# Antibody side chains at the surface of FabZ

The target was the 3-hydroxyacyl-[acyl-carrier-protein] dehydratase FabZ from Wolbachia pipientis wMel.

Target sequence: MQFNISDIIKTLPHSYPFLLVDRVIECDPGKSIKAIKNVTFNEPFFIGHFPGHPIMPGVLIIESLAQASAICVLGKETIENKVVYLRSIENAKFRKLVTPGDTLILQANIQSVCLGVYKFRCIASVSEEKVAEATISAVLQNK

Starting antibody Fv, with heavy (H:) and light (L:) chains each numbered sequentially: VH: QITLKESGPTLVKPTQTLTLTCTFSGFSLSTSSYNVSWIRQPPGKALEWLASILASGINKYNPSLKSRLTVTKDTSKNQVVLTMTNMDPVDTATYYCARQWVTDIDYWGQGTLVTVSS VL: DIQMTQSPSSLSTSVGDRVTITCRASQDIDDYLAWYQQKPGKAPKLLIYDADSLESGVASRFSGSGSGTDFTFTISSLQPEDVATYFCQQDYKRPYTFGQGTKLEIK

A model of the two together, with the target as the first chain:
Amino acid sequence: MQFNISDIIKTLPHSYPFLLVDRVIECDPGKSIKAIKNVTFNEPFFIGHFPGHPIMPGVLIIESLAQASAICVLGKETIENKVVYLRSIENAKFRKLVTPGDTLILQANIQSVCLGVYKFRCIASVSEEKVAEATISAVLQNK
Amino acid sequence: QITLKESGPTLVKPTQTLTLTCTFSGFSLSTSSYNVSWIRQPPGKALEWLASILASGINKYNPSLKSRLTVTKDTSKNQVVLTMTNMDPVDTATYYCARQWVTDIDYWGQGTLVTVSS
Amino acid sequence: DIQMTQSPSSLSTSVGDRVTITCRASQDIDDYLAWYQQKPGKAPKLLIYDADSLESGVASRFSGSGSGTDFTFTISSLQPEDVATYFCQQDYKRPYTFGQGTKLEIK
């Protein structure tokens, strides 16, 4: 299952400048996802992080992984009465800097599902090298 | 259920070429998310990584064995094939195929013992 | 290549005992270290990744620690089903390399 940007906009409530997933290459709903975030010089967060020294904030790499995980939970058949909230971030590690021109590969794999709580192991990579990872929990709720 | 099964000869003579096939059930090798690795374990010794074929199609080989190894993927048969040339008695080992998510091996085959002797 | 050295090579102890196994890398591998359990006649099973993170579905009596070159794997209270060979693996740099293993037995 693949998502273009139009599909992602229909699936997530996020919008510019806080939508941080450009494409889904492969998704097995509720189980696993592989997605892309292109990191360009024009990203709004480079204005402040850091002036003259553009580095993608580590917390926004984690946010990109969380958005990919949310797409995985929701799938293309969006039930408009459902929403996904971030519950926890555990064991976050930032291994390499991410700079303009990088393409983030965002991968999330389900670890457990209990009472509407989805736990994903998440890894972000650039050029097949890990740049960040975390375990992310999200809650699926009715609106 | 996801399973991996190694198949091929259990006895090979020195200098012959070994061909092993890993057949996958319960998932498709046409995915873009998983790598496949070949790993061997000589009797009483440490596991040794031989080769991987990445989801991208790029092959990675153990440099010490690179000239002897070829790995290929046939998505239509859901199979990965390892070829190792010029076998020697020191290559006697249990050979495993394994599925890998990023760097984690989440499923292993049961392994097949290959004995190299005259 | 990065060499992985385990200690001890074998260990015999009683049910309920604390078990400690060490692994040393020949160079700094940060925390890119995994611990596997291999029971006789079975394929290996991942227990610990990133040196200290417990794999999903693995019992909490298993733990790992360390970074850089020195790593420790611990079973807090040995159970009969824990009889196996345990080994470490670095995934910092190809070729990925494994420790020689520690055979754990019950007295």
């Amino acid at each position: 299952m693949q998502f273009n940007i139009s599909d992602i906009i229909k699936t997530l409530p996020h919008s510019y400048p806080f939508l941080l997933v450009d494409r889904v290459i492969e998704c097995d709903p509720g189980k696993s996802i592989k997605a892309i975030k292109n990191v360009t010089f024009n990203e709004p967060f480079f204005i402040g992080h850091f002036p003259g020294h553009p580095i993608m904030p580590g917390v926004l790499i984690i946010e990109s992984l969380a958005q990919a995980s949310a797409i995985c939970v929701l799938g293309k058949e969006t039930i408009e009465n459902k929403v996904v909230y971030l519950r926890s971030i555990e064991n976050a590690k930032f291994r390499k800097l991410v700079t303009p021109g990088d393409t983030l590969i965002l991968q999330a794999n389900i670890q457990s599902v209990c009472l509407g709580v989805y736990k994903f192991r998440c890894i972000a990579s650039v050029s097949e090298e890990k740049v960040a990872e975390a375990t992310i929990s999200a809650v699926l709720q009715n609106k | 259920q996801i399973t991996l099964k190694e198949s091929g000869p259990t006895l090979v003579k020195p200098t012959q070429t070994l061909t092993l096939t890993c057949t996958f059930s319960g998932f498709s090798l046409s995915t873009s998310s998983y790598n496949v690795s070949w790993i061997r374990q000589p009797p009483g010794k440490a596991l040794e990584w031989l080769a991987s074929i990445l989801a991208s199609g790029i092959n990675k080989y153990n440099p010490s064995l690179k000239s002897r190894l070829t790995v290929t993927k046939d998505t239509s048969k859901n199979q990965v094939v390892l070829t190792m040339t010029n076998m020697d008695p020191v290559d006697t080992a249990t050979y495993y195929c394994a599925r890998q998510w990023v760097t984690d091996i989440d499923y292993w085959g049961q392994g097949t013992l290959v004995t190299v002797s005259s | 290549d990065i060499q992985m050295t385990q200690s001890p090579s074998s260990l015999s102890t009683s049910v309920g005992d604390r078990v400690t196994i060490t692994c040393r890398a020949s160079q700094d591998i940060d925390d890119y270290l995994a611990w596997y359990q291999q029971k006789p006649g079975k394929a290996p099973k991942l227990l610990i990744y990133d040196a200290d993170s417990l794999e999903s579905g693995v019992a909490s009596r298993f733990s790992g620690s360390g970074s850089g070159t020195d790593f420790t794997f611990t079973i807090s209270s040995l159970q009969p089903e824990d009889v196996a060979t345990y080994f470490c693996q670095q995934d910092y740099k190809r070729p990925y390399t494994f420790g020689q293993g520690t055979k754990l037995e019950i007295k």

All structures and effects on binding were predicted by computer rather than measured.

## The heavy-chain loops on the target's strands

The first mutant, H:Trp101Phe + H:Thr103Asp + L:Ser53Thr, slightly improved predicted binding and became the parent sequence. In CDR-H3, phenylalanine covered the same target patch as tryptophan: Gln107, Ala108, Asn109, Arg121 and Ile123 (target residues carry no prefix). H:Asp103 only grazed Lys130, as threonine had, while L:Thr53 settled closer against Asn91. CDR-H1 gave up hydrogen bonds to Glu26 and Lys34, but H:Tyr34 now bonded to Asn109. No single change could be credited.

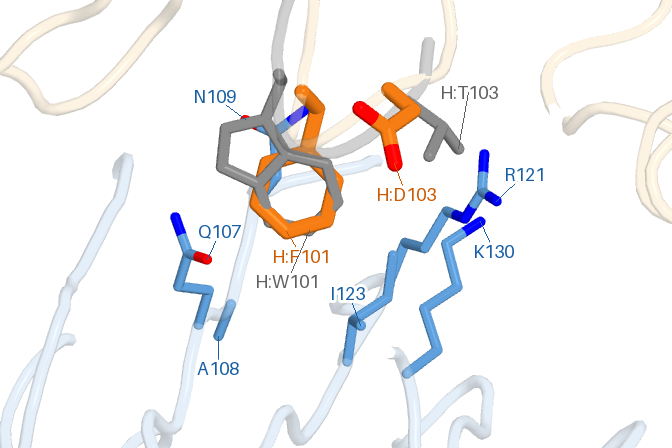
H:Trp101Phe + H:Thr103Asp beside Gln107, Ala108, Asn109, Arg121, Ile123 and Lys130, with old side chains gray, new ones orange and target residues blue. Dashes in these pictures mark polar contacts in a single prediction; the discussion ignores those that don't recur across predictions.

With H:Ser33Phe + H:Phe101Ala, predicted binding was greatly reduced. The new CDR-H1 ring spread over Glu26, Ser32, Ile33, Lys34 and Gln107 of the target, where serine had met only Lys34. Alanine, however, left the patch under H:101 almost bare, and neighbouring H:Val102 lost its hold on Gln107 and Ile123. Losing the CDR-H3 ring was the likelier cause, although the changes were not separated.

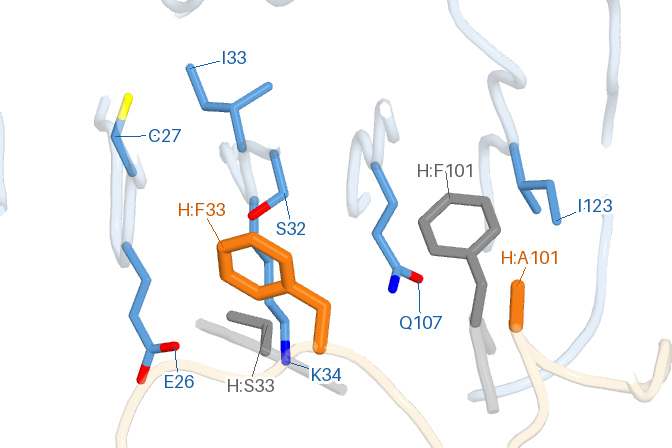
H:Ser33Phe + H:Phe101Ala, with target residues including Glu26, Lys34, Gln107 and Ile123.

H:Ser32Asn + H:Phe101Trp left predicted binding essentially unchanged, and the parent sequence stayed. Asparagine lay against Ile25 and Glu26, engaging more than serine had, and made backbone hydrogen bonds with Glu26 and Lys34. Tryptophan occupied its former patch, while H:Tyr34 lost its bond to Asn109. This looked like an even trade of polar contacts, with either aromatic ring acceptable at H:101.

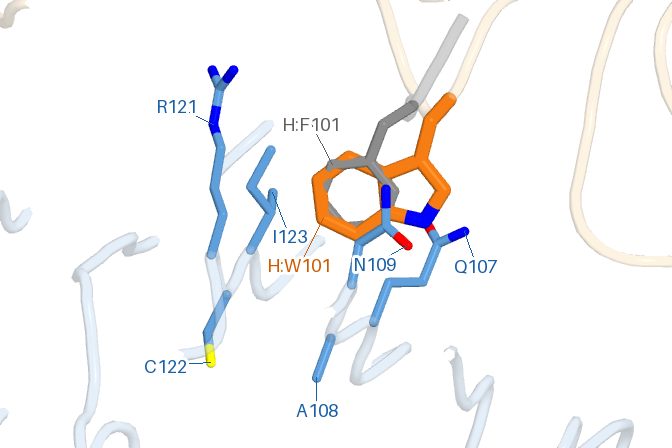
H:Phe101Trp against Gln107, Ala108, Asn109, Arg121, Cys122 and Ile123.

## The light-chain loops and the CDR-H1 edge

Predicted binding was reduced by L:Asp30Glu + L:Asp31Glu. Both CDR-L1 aspartates had formed salt bridges with Arg95, and L:Asp31 also paired with Lys93. Afterwards L:Glu31 held only Lys93, and L:Glu30 merely brushed Lys96. Since the charges were the same, the extra methylene probably put the carboxylates out of register with Arg95.

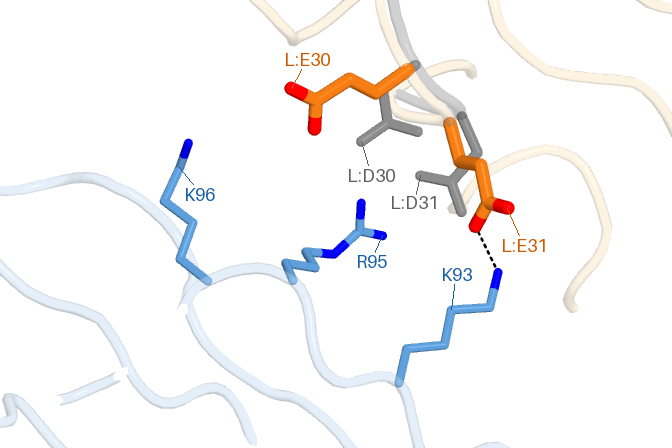
L:Asp30Glu + L:Asp31Glu near Lys93, Arg95 and Lys96.

H:Val36His gave slightly improved predicted binding and was carried forward. Neither valine nor histidine made steady contact with the target from this CDR-H1 position, and H:Tyr34 lost its packing against the target's Ser32. The contacts did not explain the gain.

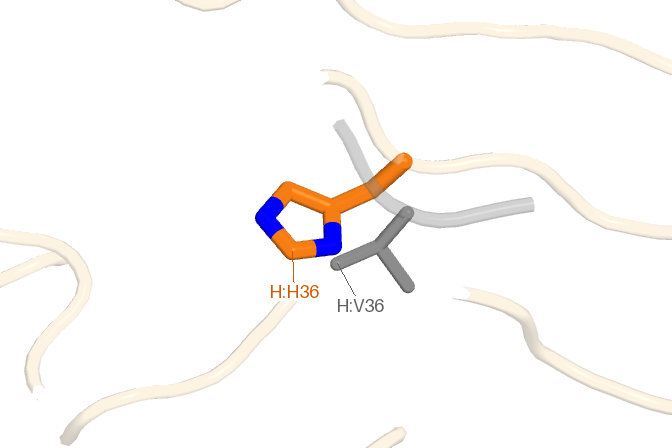
H:Val36His, with no target residue close enough to be drawn.

The CDR-L3 mutant L:Asp91Tyr had reduced predicted binding. Old and new side chains both only skimmed Lys130. Elsewhere H:Asp104 stopped packing against Arg121, while H:Ser33 gained hydrogen bonds to Glu26 and Gln107. Replacing a small acid with a bulky ring near basic residues may have cost electrostatic attraction or nudged CDR-H3, but the direct contacts offered little evidence.

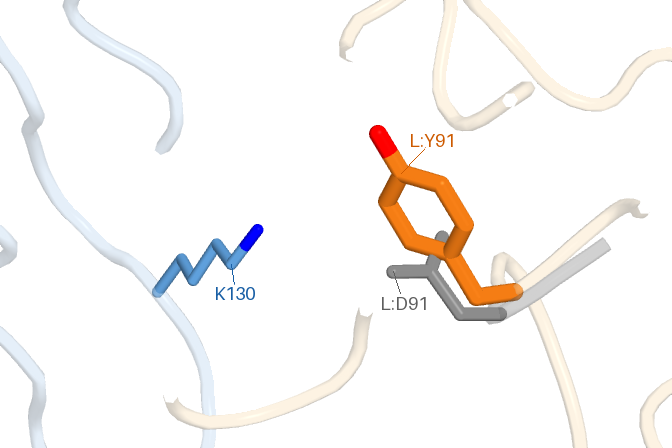
L:Asp91Tyr beside Lys130.

After H:Tyr34Ser, predicted binding was about the same, and tyrosine was retained. The ring had rested on Asn109 and hydrogen-bonded to it, whereas serine made no lasting contact. New contacts from H:Gly26 to Lys31, H:Phe101 to Cys122 and L:Tyr32 to Lys130 may have compensated.

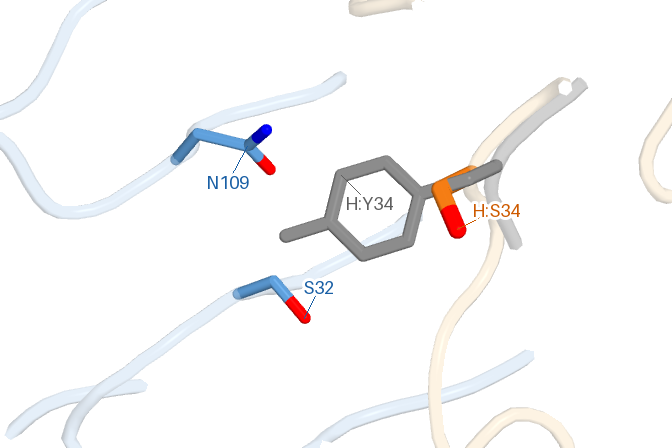
H:Tyr34Ser with the target's Ser32 and Asn109.

H:Thr31Arg slightly reduced predicted binding. Threonine had hovered at the edge of Glu26, Cys27 and Asp28, an acidic stretch that might seem suited to arginine. The longer side chain did lean on Glu26, but formed no salt bridge. Meanwhile the bridges from H:Asp104 to Lys130 and L:Asp30 to Arg95 disappeared, which perhaps outweighed the local gain.

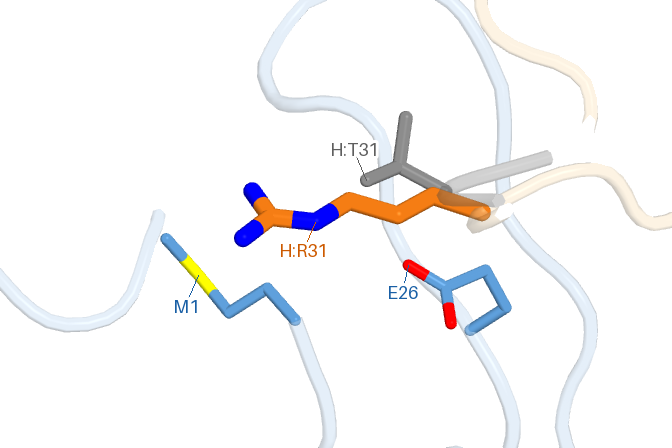
H:Thr31Arg near Met1 and Glu26.

For L:Asp31Tyr + L:Asp50Trp + L:Glu55Ser, predicted binding was sharply reduced. In the parent sequence, L:Asp31 had paired with Lys93 and Arg95, and L:Asp50 had made a salt bridge to Arg95 and a backbone hydrogen bond with Lys93. L:Glu55 had scarcely reached Gln111. The mutant could not be placed reliably on the target, so its contacts were unknown. Swapping acids for large aromatics at a basic loop was a plausible cause, even though it removed the charge that L:Asp50 had held near the like-charged Glu133.

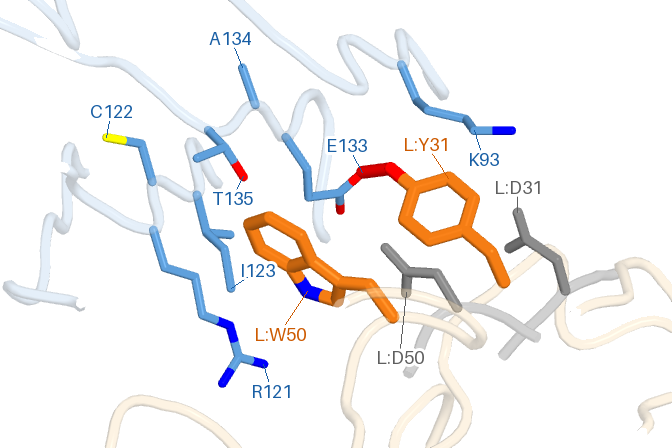
L:Asp31Tyr + L:Asp50Trp, with target residues including Lys93, Arg121, Glu133 and Thr135.

## CDR-H3 beside Arg121

H:Asp104Thr slightly improved predicted binding and entered the parent sequence. Aspartate had formed salt bridges with Arg121 and Lys130; threonine kept the packing against Arg121 and hydrogen-bonded to it instead. L:Tyr32 gained contact with Lys130 as L:Thr53 lost contact with Asn91. A hydroxyl costs less to strip of water than a carboxylate, which may have offset the lost ion pairs.

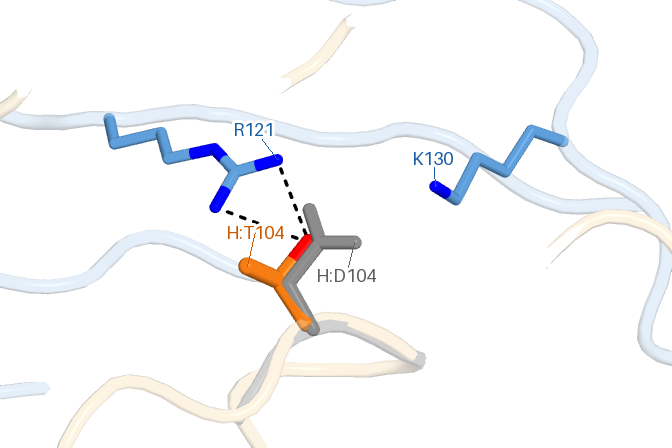
H:Asp104Thr with Arg121 and Lys130.

Predicted binding was effectively unchanged by H:Thr31Lys + H:Thr104Asp, and neither change was kept. Lysine stayed as loosely associated with Glu26, Cys27 and Asp28 as threonine had been. Aspartate recovered its salt bridges to Arg121 and Lys130 without a net benefit to the mutant, suggesting that any preference at H:104 was small.

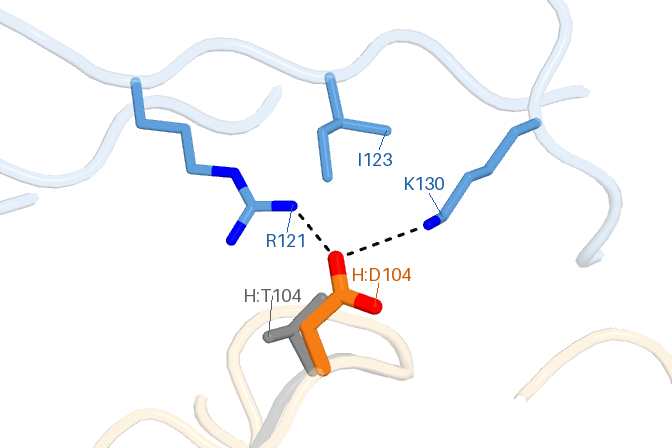
H:Thr104Asp beside Arg121, Ile123 and Lys130.

## CDR-H1 and CDR-H3 around Ser32 and Asn109

H:Ser33Ile + L:Tyr92Lys improved predicted binding, and this mutant became the parent sequence. Where serine had touched only Lys34, isoleucine lay across the target's Glu26, Ser32, Ile33 and Lys34, and H:Thr31 now packed against Glu26. A branched hydrocarbon can cover backbone and the aliphatic stems of charged residues, which probably suited this fairly polar surface. Neither residue at L:92 made steady target contact.

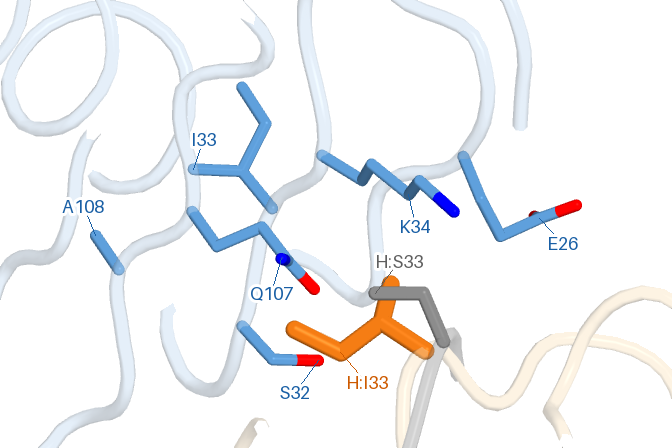
H:Ser33Ile against the target's Glu26, Ser32, Ile33, Lys34, Gln107 and Ala108.

With H:Tyr34Glu, predicted binding was reduced. Glutamate kept a hydrogen bond to Asn109 but lost the ring's packing on that residue and the target's Ser32. H:Asp106 also lost its bond to Asn109, although H:Asp103 gained a salt bridge to Lys130. Because serine had been tolerated here in an earlier parent sequence, the added charge seemed a likelier problem than the missing ring.

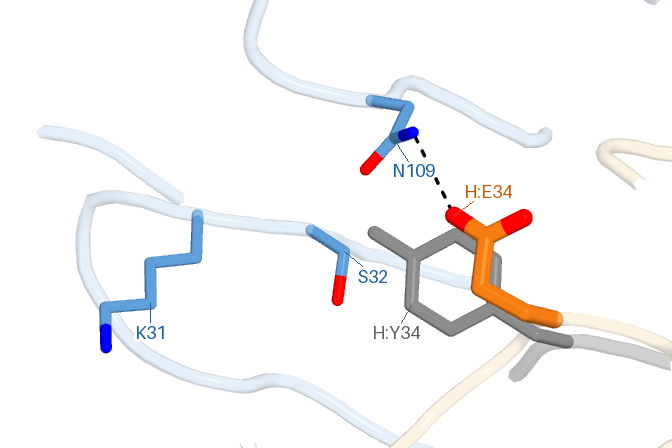
H:Tyr34Glu with the target's Lys31, Ser32 and Asn109.

The change H:Phe101Leu reduced predicted binding. Leucine still reached Asn109, Arg121 and Ile123, but no longer Gln107 or Ala108, and the bond from H:Asp106 to Asn109 was lost. New contacts with Lys130 and Lys93 did not make up the difference. Hydrophobicity alone was apparently insufficient, and a broad, flat ring seemed needed to span these strands.

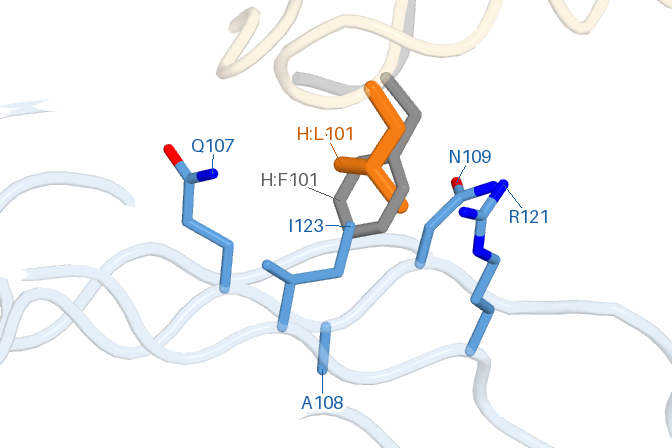
H:Phe101Leu over Gln107, Ala108, Asn109, Arg121 and Ile123.

Predicted binding was reduced in the revertant H:Ile33Ser. Serine fell back to touching Lys34 alone, and H:Thr31 came away from Glu26. Since L:Lys92 remained in place, this mutant isolated the value of the isoleucine, though it did not show whether the lysine also helped.

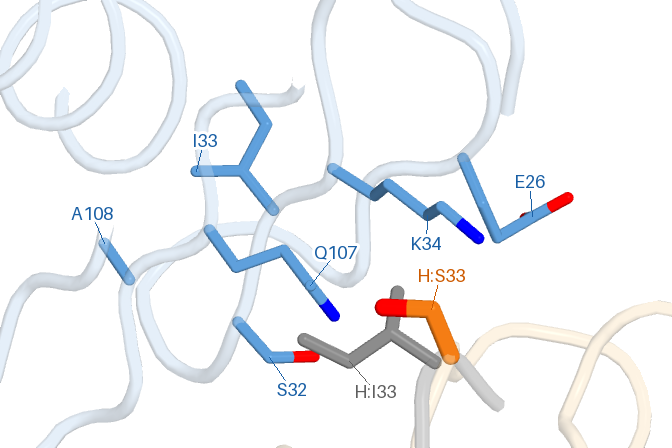
H:Ile33Ser beside the target's Glu26, Ser32, Ile33, Lys34, Gln107 and Ala108.

H:Asp103Gln made no appreciable difference to predicted binding and was not adopted. Glutamine rested against Lys130, which aspartate had only grazed, and L:Asp50 gained a salt bridge to the same lysine, while H:Tyr34 slipped off the target's Ser32. Extra contact with this flexible lysine appeared to be worth little.

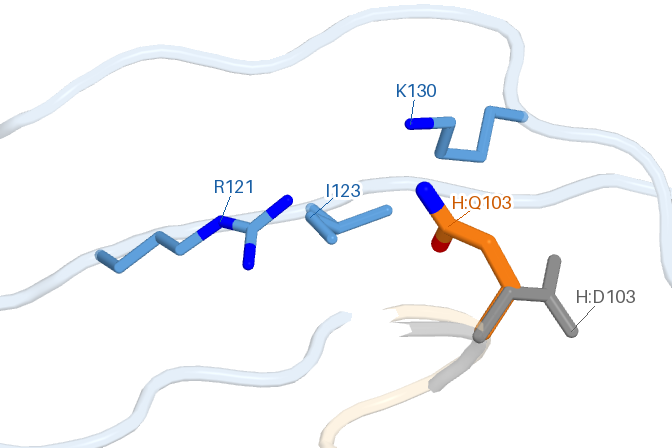
H:Asp103Gln near Arg121, Ile123 and Lys130.

H:Arg99Gly led to reduced predicted binding. The arginine, at the base of CDR-H3, had made only glancing contact with Asn109, and glycine made no steady contact at all. Yet H:Asp106 lost its hydrogen bond to Asn109, and H:Tyr34 its packing on the target's Ser32. Arginine may have braced the loop in a way that flexible glycine could not.

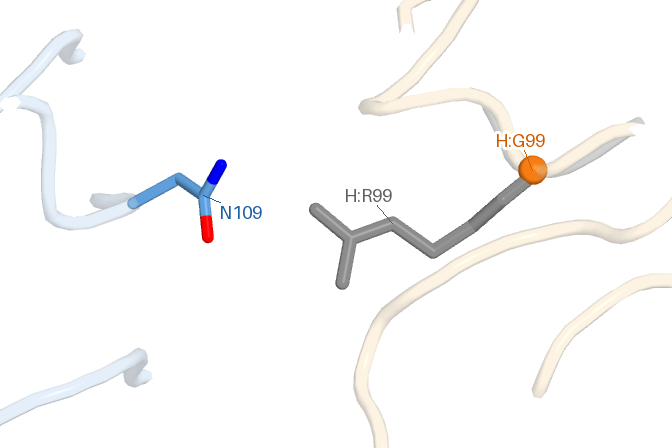
H:Arg99Gly with Asn109.

## The whole interface

The best design overall carried H:Ser33Ile + H:Val36His + H:Trp101Phe + H:Thr103Asp + H:Asp104Thr + L:Ser53Thr + L:Tyr92Lys. Its predicted binding was greatly improved over the start, and its interface was modelled with confidence.

Final sequence: VH: QITLKESGPTLVKPTQTLTLTCTFSGFSLSTSIYNHSWIRQPPGKALEWLASILASGINKYNPSLKSRLTVTKDTSKNQVVLTMTNMDPVDTATYYCARQFVDTIDYWGQGTLVTVSS VL: DIQMTQSPSSLSTSVGDRVTITCRASQDIDDYLAWYQQKPGKAPKLLIYDADTLESGVASRFSGSGSGTDFTFTISSLQPEDVATYFCQQDKKRPYTFGQGTKLEIK

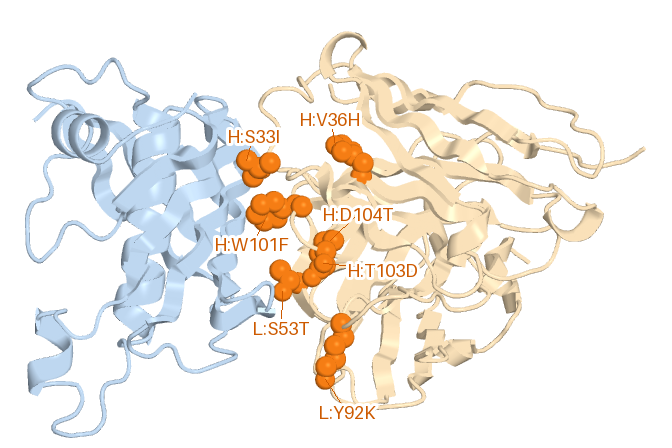
The final complex, with FabZ pale blue, the antibody pale orange and side chains that differ from the start as orange spheres.

On the target's strands, the predictions favored an aromatic ring at H:101, spanning Gln107, Ala108, Asn109, Arg121 and Ile123, and isoleucine rather than serine at H:33, covering Glu26 and the target's Ser32 to Lys34. Around these they favored a small polar residue at H:104 against Arg121, arginine at H:99 and, slightly and for unclear reasons, histidine at H:36. The hydrogen bond from H:Asp106 to Asn109 also looked worth preserving, since several mutants with reduced predicted binding lacked it. At the basic loop bearing Lys93 and Arg95, they favored short acids at L:30, L:31 and L:50, although these were only changed in combinations.

The predictions disfavored leucine and probably alanine at H:101, glutamate at H:34, glycine at H:99, tyrosine at L:91, and longer or aromatic replacements for the aspartates facing the basic loop. Positive charge at H:31 and closer contact at H:103 brought no predicted gain.